Mutational analysis of a minibinder against a cupin domain

The binder covers a surface of a cupin domain-containing protein from Solirubrobacterales, formed by several strands, a short helix and the loops around them. The strands present aromatic side chains and histidines, while the loops carry many charged residues. The binder is a helical protein of 82 residues. Nothing here is measured in a laboratory: all structures are predicted, and every effect on binding is computed from them.

Target sequence: MTGFSTVNLLEIEDSTGDRAPGMEARFGRKHLNSRDLGVSLFRYAPNLRSPMAHSHREQEEAYVVVAGSGRVLLDDQVQDLHQWDVVRVAPEIVRAFEAGPNGLDIIAIGGPKPPEGDGVPGTAAWPDAQ

Starting binder sequence: DKKLNKKDLKDLKEILKTMKRQFSEPDVEFDAEKIYEEIKKSEPTKKEARKILKEIFDYYKKLVTLGDDDGQVLILYFIKNL

A model of the two together, with the target as the first chain:
């Protein structure tokens, strides 16, 4: 592994295609050749609730709001998100995002993970209908 | 449980392209087109296709060293909704 690397996350191909309208997901770990860090861009169109509620077995994540605003669902609790908020989420907490009226761009930062991966699909328990 | 229709086959192909993006590394080859044709030839139901995709997913996630867990969750979401 070389000592350093650089990628522009917007130059990484969006992994969602037509399967998640209004969402972009651009995963940086492979492009950075990073052993210990996941760094990814997620973008959500205005008012979109992310279809990807999930938790982890071991990986802690943090999410940085770099543009727009929205909400995050953390198990059964909802928090407002504003630009430059950082949310740290313990592995077992089910998280899902909702973009505000101007959209939501977040950087997801993942810590060390087990070799077999540890993402666990979940179901969002949003308290209000969309 | 119904056999895959034309739309389902398109969705299957797109899921495999997403898998290719996640699982391709210098020492790991993911031939999405070959896998698609093999699945299509077996004429699976949706339930059978989801099972096949999950088995392929599980096999390749153990081979990669640079996979993103959030990217793997995205794939699992797409498989579930086939």
């Amino acid at each position: 592994m070389t000592g350093f690397s650089t990628v522009n996350l917007l130059e990484i191909e969006d992994s969602t295609g037509d399967r998640a309208p209004g969402m972009e997901a651009r995963f940086g770990r492979k492009h950075l050749n990073s052993r210990d860090l996941g760094v990814s861009l997620f973008r959500y169109a205005p008012n979109l609730r992310s279809p990807m509620a999930h938790s982890h077995r071991e990986q802690e994540e943090a999410y940085v709001v770099v543009a727009g605003s929205g909400r995050v669902l953390l198990d059964d609790q909802v928090q407002d998100l504003h630009q430059w908020d950082v949310v740290r989420v313990a592995p077992e907490i089910v998280r899902a995002f909702e973009a505000g009226p101007n959209g939501l761009d977040i950087i997801a930062i993942g810590g060390p993970k087990p070799p077999e991966g540890d993402g666990v699909p979940g179901t969002a328990a949003w308290p209000d209908a969309q | 449980d119904k056999k895959l229709n034309k739309k389902d086959l398109k969705d299957l192909k797109e899921i495999l392209k997403t898998m290719k993006r996640q699982f391709s590394e210098p020492d790991v080859e993911f031939d999405a087109e070959k896998i698609y044709e093999e699945i299509k030839k077996s004429e699976p139901t949706k339930k059978e296709a989801r099972k096949i995709l999950k088995e392929i997913f599980d096999y390749y996630k153990k081979l990669v060293t640079l996979g993103d867990d959030d990217g793997q969750v995205l794939i699992l979401y797409f498989i579930k909704n086939l």

Each mutant is made from the running best, initially the starting binder, and compared with it.

E14V changes a residue in binder helix 1 that only grazes target R19. Predicted binding after E14V is about unchanged. The valine rests against R19, while binder F78 loses contact with target A20, and the mutation is not kept.

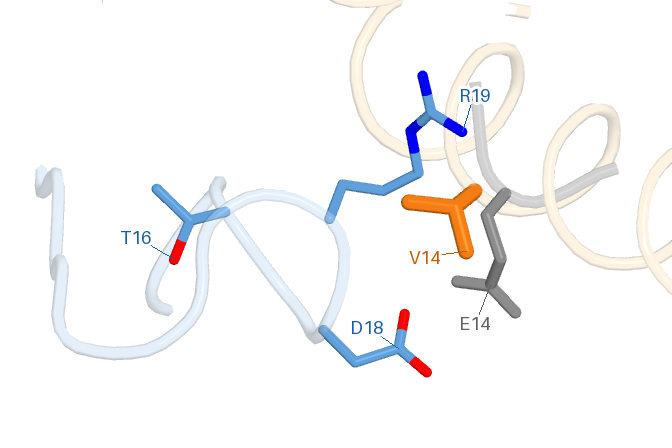
E14V near target T16, D18 and R19, with the old side chain gray, the new one orange and target residues blue. Here and below, any dashes link polar atoms that lie close in one sampled model; the description keeps to bonds found in a majority of the models.

Y77F removes the hydroxyl from a ring in binder helix 4 that lies against target P51. It counts as neutral for predicted binding. The phenylalanine touches target P51 and M52, suggesting that the hydroxyl is dispensable on this nonpolar patch. The running best stays.

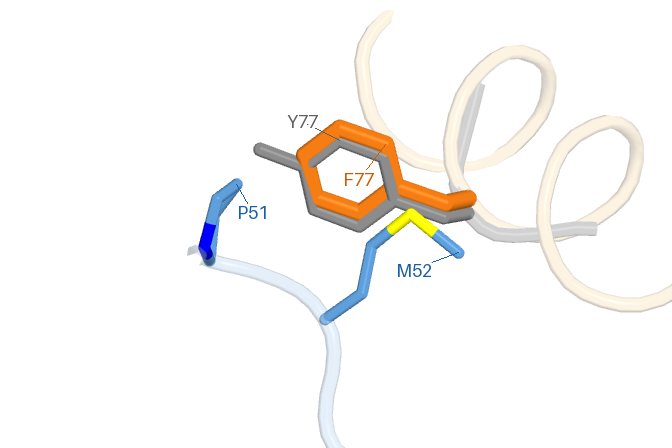
Y77F beside target P51 and M52.

D70E/F78M alters two residues in binder helix 4. D70 hydrogen-bonds to target H54 and H56, touches F42 and sits near the like charge of E61. F78 contacts target T16, R19 and A20. The pair weakens predicted binding and is dropped. The mutant cannot be placed reliably on the target, so contacts offer no explanation, and neither mutation can be singled out.

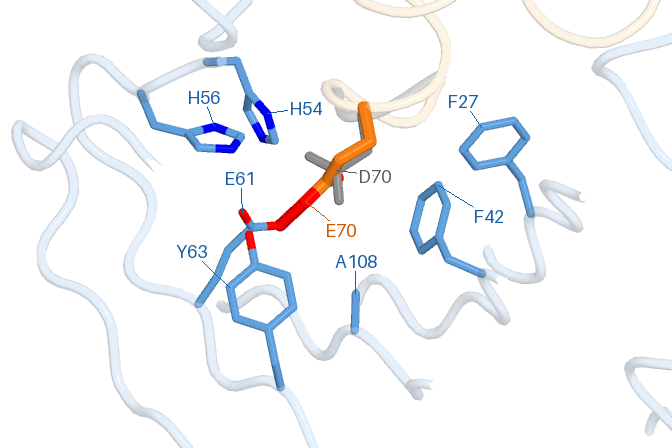
D70E among target F27, F42, H54, H56 and E61.

D68N/Y77Q replaces a binder loop aspartate that touches target F27 and the tyrosine on target P51. This variant is predicted to bind far more weakly than the running best and is discarded. Its position on the target is also uncertain. The loss of the charge, the ring or both could be responsible.

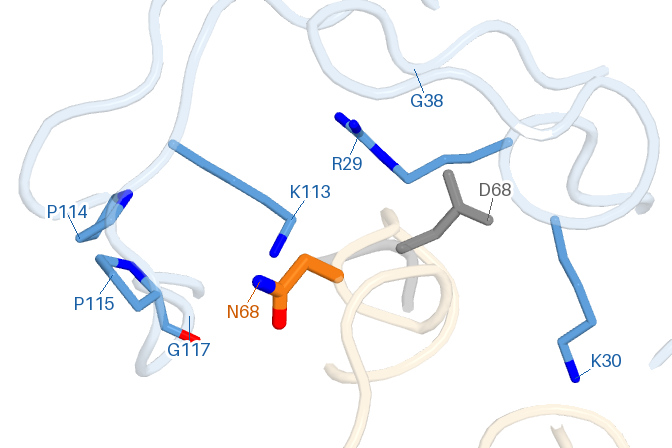
D68N near target R29, K30 and K113, with the mutant laid onto the earlier design's pose.

L66N/G71E changes a binder loop leucine that leans on target K30 and N33, and a helix 4 glycine with only marginal contact to target F27. The predicted change in binding is an increase, and the mutant becomes the running best. N66 hydrogen-bonds to target R29 and the backbone of S34, while E71 lies against target F27 and hydrogen-bonds to S15. An amide plausibly suits this polar edge better than leucine, and glutamate fills space that glycine leaves empty, but their contributions are not separated.

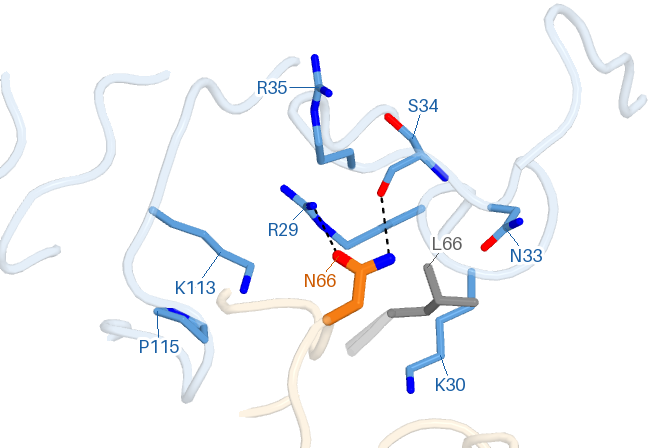
L66N near target R29, K30, N33 and S34.

D69S shortens a residue at the start of binder helix 4 that contacts target H56, K113 and G117 and bonds to the backbone of D118, close to that residue's negative charge. The modelled interaction gains strength over the running best, and D69S is carried forward. Serine keeps the backbone hydrogen bond and adds one to the D118 side chain, probably turning a repulsion into an attraction. Binder K61, V64 and N66 also gain contacts along target P115 to G117.

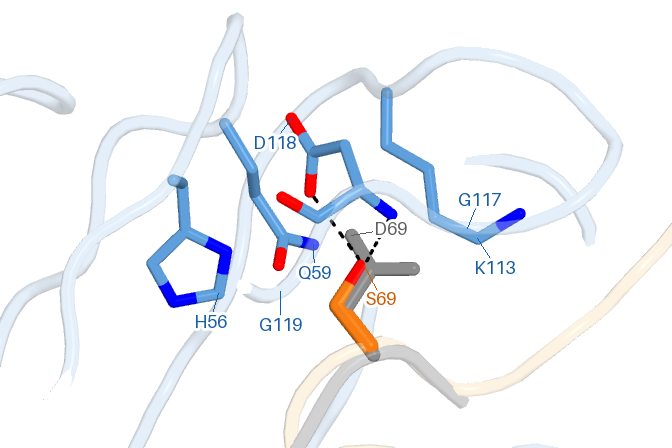
D69S among target H56, K113, G117 and D118.

L74M changes a leucine in binder helix 4 that sits against target S15, T16, F27 and M52. Predicted binding after L74M is essentially the same, so it is not adopted. Methionine keeps these contacts except T16, apparently covering the patch about as well.

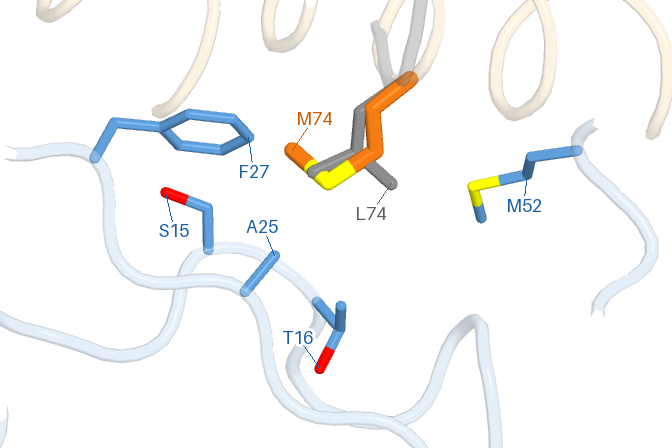
L74M among target S15, T16, F27 and M52.

L74Q puts a polar amide in place of the same leucine. It too rates as neutral for predicted binding and is set aside. Glutamine reaches the same target residues as methionine, although binder E71 loses its bond to target S15. The site seems to accept side chains of roughly this size even when they are polar.

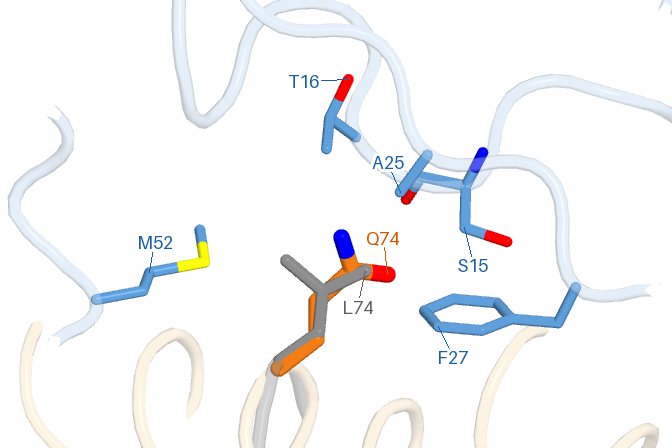
L74Q among target S15, T16, F27 and M52.

G67R adds a side chain to a binder loop glycine whose backbone hydrogen-bonds to target K113 and P115. The mutation weakens modelled binding and is rejected. Arginine sits near the positive charge of target K30, the P115 bond disappears, and binder D68 loses its salt bridge to target R29. Repulsion and the loss of glycine's backbone freedom are both plausible causes.

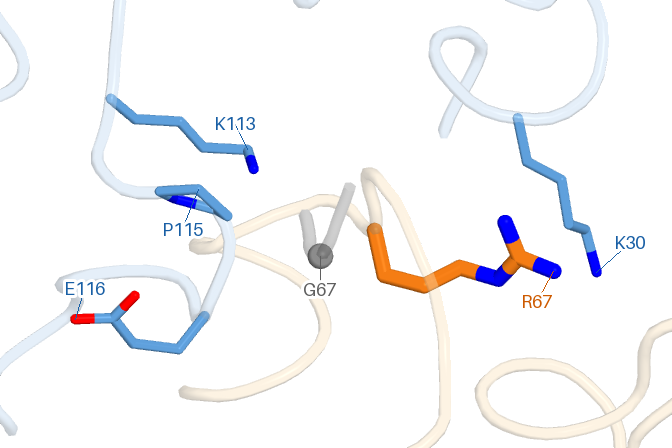
G67R near target K30, K113, P115 and E116.

D11E lengthens an acid in binder helix 1 that touches target R19 and lies near the like charge of target D18. The variant is much like the running best in predicted binding and is not kept. Glutamate retains the R19 contact and avoids D18, but binder K10 loses its salt bridge to that aspartate, so the effects may cancel.

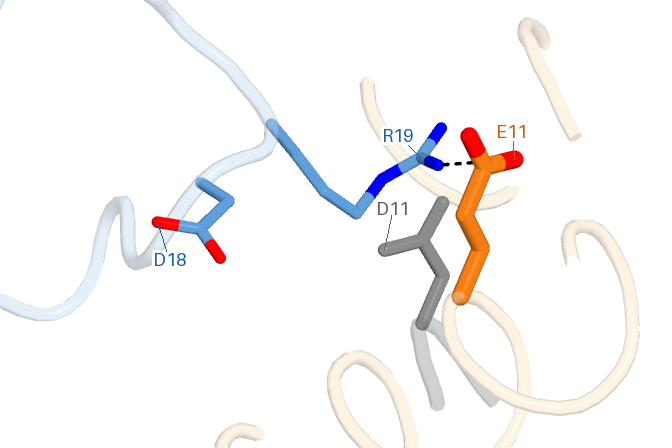
D11E beside target D18 and R19.

T18N changes a threonine in binder helix 1 that now only brushes target S15 and R19. The computed change in binding is an increase, making this the new running best. Asparagine hydrogen-bonds to both the S15 backbone and R19, probably because its amide reaches farther and can donate and accept at once. Binder R21 also trades its salt bridge with target E13 for hydrogen bonds to H31 and the F27 backbone.

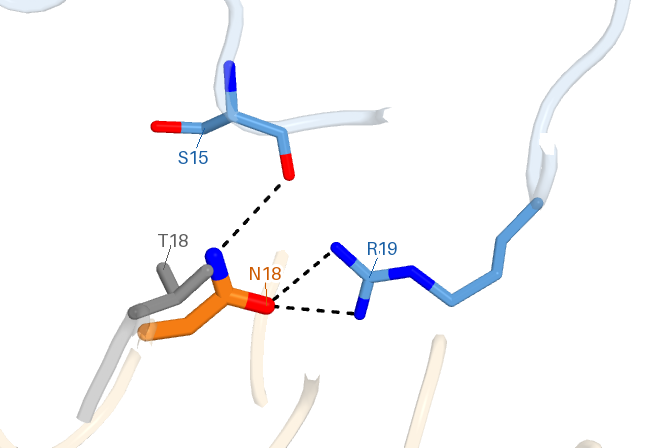
T18N beside target S15 and R19.

S69R replaces the binder serine that hydrogen-bonds to the side chain and backbone of target D118. The predicted interaction loses a great deal of strength against the running best, and serine stays. Arginine spreads across target Q59, K113, P114, G117 and D118 and bonds to the P114 and E116 backbones, but binder K61 and V64 lose their hold on this loop. Its bulk likely disturbs the fit, despite a charge that complements D118.

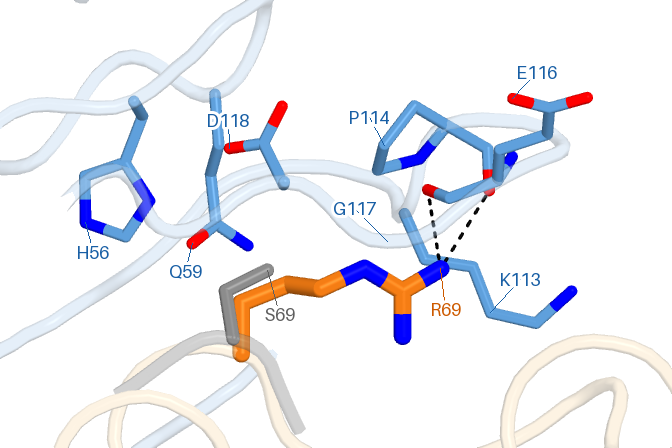
S69R among target Q59, K113, P114, E116, G117 and D118.

Q22E/E71M changes a glutamine in binder helix 1 whose backbone bonds to target K30, and the helix 4 glutamate resting on target F27. Predicted binding after the pair is about level, and neither is retained. E22 adds a salt bridge to K30 and M71 touches target S15 and F27, but binder D68 loses its salt bridge to target R29. Gains and losses may balance, and an acid at binder position 71 does not appear essential.

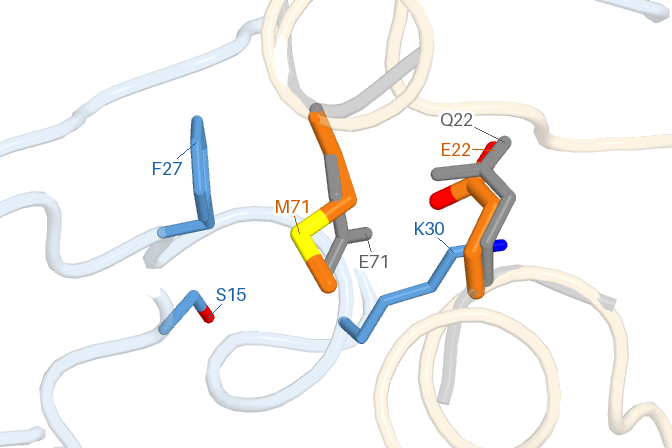
Q22E/E71M near target S15, F27 and K30.

L76I alters the branching of a residue in binder helix 4 that rests on target P121. It is neutral for computed binding and is not carried forward. Isoleucine makes the same contact, suggesting that the proline accepts either hydrophobic shape.

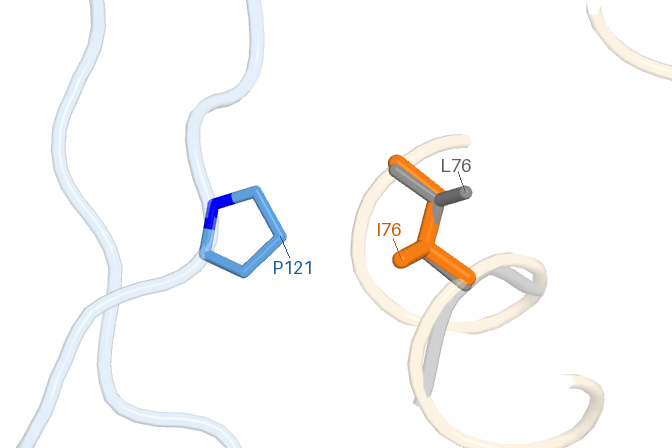
L76I beside target P121.

K61R/V64I changes a lysine in binder helix 3 and a valine in the following loop. Both touch target E116, and K61 also bonds to the G117 backbone. The pair leaves predicted binding much as it is, so the running best stands. These conservative replacements preserve the contacts, although R61 comes near the like charge of target R57.

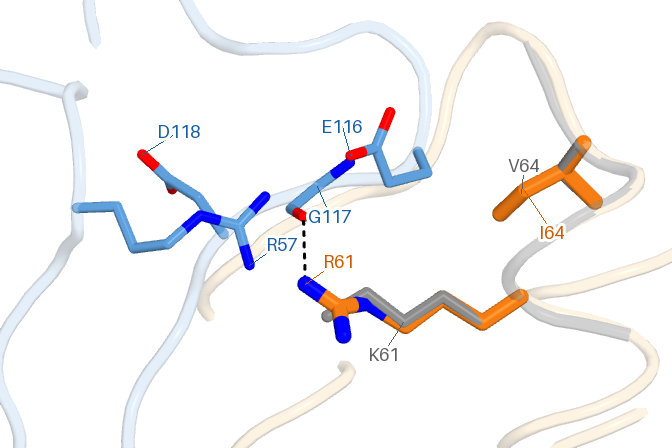
K61R/V64I near target R57, E116, G117 and D118.

R21D/S69D puts acids in place of the binder arginine that bonds to target F27 and H31 and the binder serine that bonds to target D118. This variant is a weaker predicted binder than the running best and is dropped. D21 makes only faint contact with target K30 and H31, while D69 bonds to target Q59 but again faces the charge of D118. This mutant alone cannot apportion the loss.

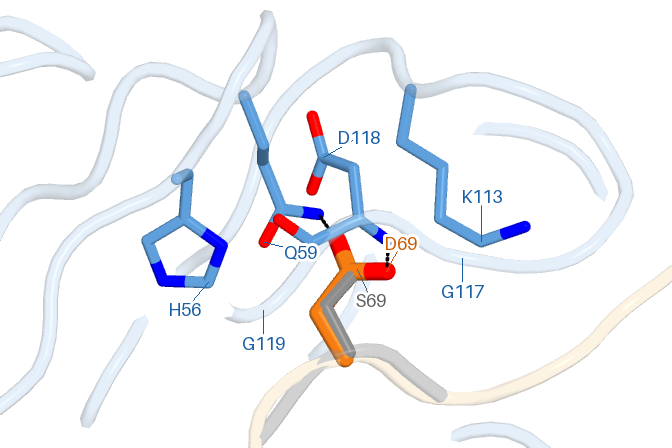
S69D, from the R21D/S69D mutant, among target H56, Q59, K113 and D118.

S69D by itself replaces the serine on target D118 while leaving binder R21 intact. The predicted change in binding is a decrease, and the mutation is rejected. Aspartate keeps the backbone bond to D118 but exchanges the side-chain bond for a likely repulsion. This mirrors D69S and could account for the preceding loss without any contribution from R21D.

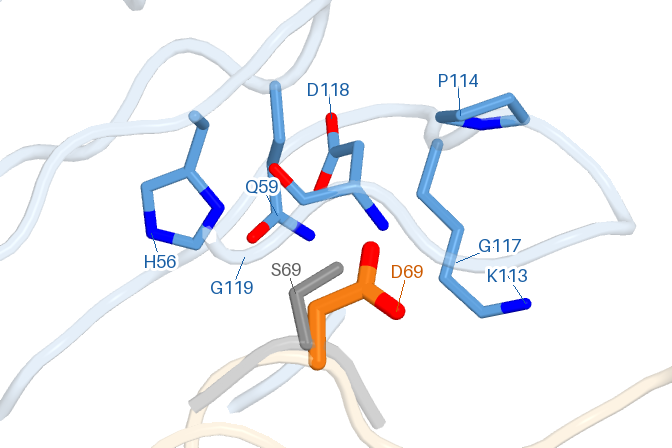
S69D alone among target H56, K113, G117 and D118.

N18Y enlarges the binder asparagine that bonds to target R19 and the S15 backbone. The modelled interaction loses strength against the running best, so asparagine remains. Tyrosine lies against S15 and bonds to the backbone of target D14, but makes neither of the amide's hydrogen bonds. The site appears to reward well-placed polar atoms more than bulk.

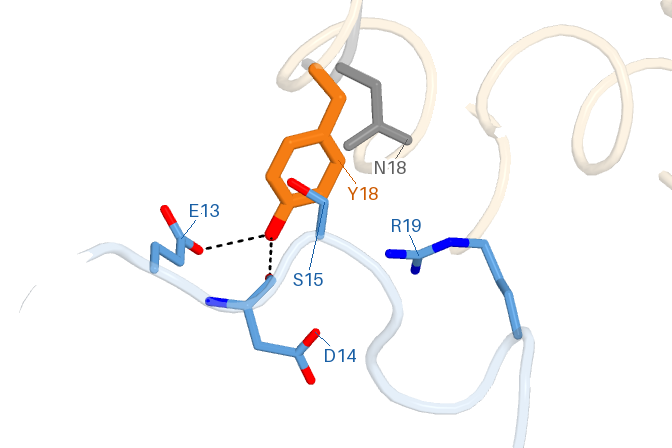
N18Y near target E13, D14, S15 and R19.

R21N shortens the arginine in binder helix 1 that lies on target F27 and bonds to its backbone and to H31. Predicted binding after R21N is roughly unchanged, and the mutation is not kept. Asparagine loses these contacts and scarcely reaches target K30. The contacts do not explain this tolerance, which suggests that the arginine contributes less than its bonds imply.

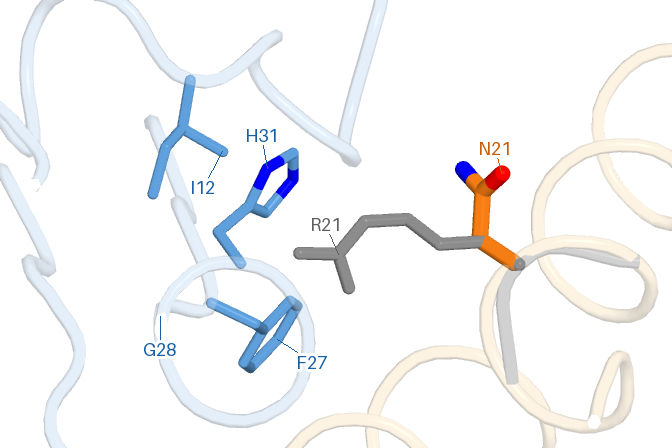
R21N near target I12, F27, G28 and H31.

The best design overall carries T18N/L66N/D69S/G71E. It is predicted to bind far better than the starting binder, and its interface is modelled with confidence.

Final binder sequence: DKKLNKKDLKDLKEILKNMKRQFSEPDVEFDAEKIYEEIKKSEPTKKEARKILKEIFDYYKKLVTNGDSDEQVLILYFIKNL

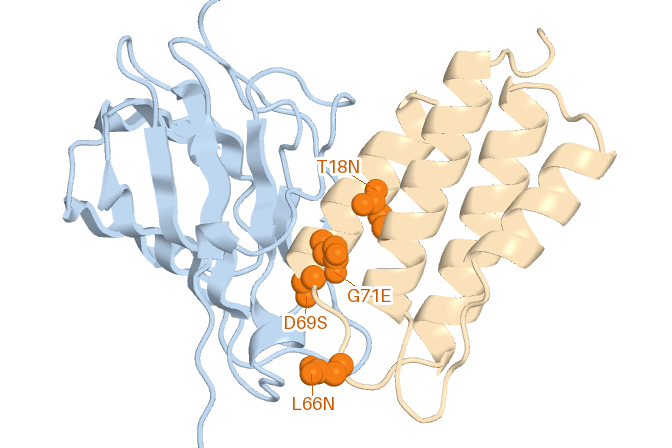
The final complex, with the target pale blue, the binder pale orange and side chains that differ from the start shown as orange spheres.

Against this target, the predictions most clearly favor two compact, uncharged hydrogen-bonding side chains: serine at binder position 69, facing target D118, and asparagine at binder position 18, between target S15 and R19. They also favor glycine at binder position 67, whose backbone meets target K113 and P115, and N66 together with E71, although methionine at 71 is tolerated alongside Q22E.

Binder helix 4 supplies much of the remaining interface, with D70 at target H54 and H56, V73 at H54 and G119, and L74, L76, Y77 and F78 on largely nonpolar patches. Position 74 accepts leucine, methionine or glutamine, 76 leucine or isoleucine, and 77 tyrosine or phenylalanine. The changes tried at binder positions 11, 14, 61 and 64, and asparagine at 21, make little predicted difference. The predictions disfavor aspartate and especially arginine at binder position 69, arginine at 67 and tyrosine at 18, as well as the pairs D70E/F78M and D68N/Y77Q, whose individual effects remain unresolved.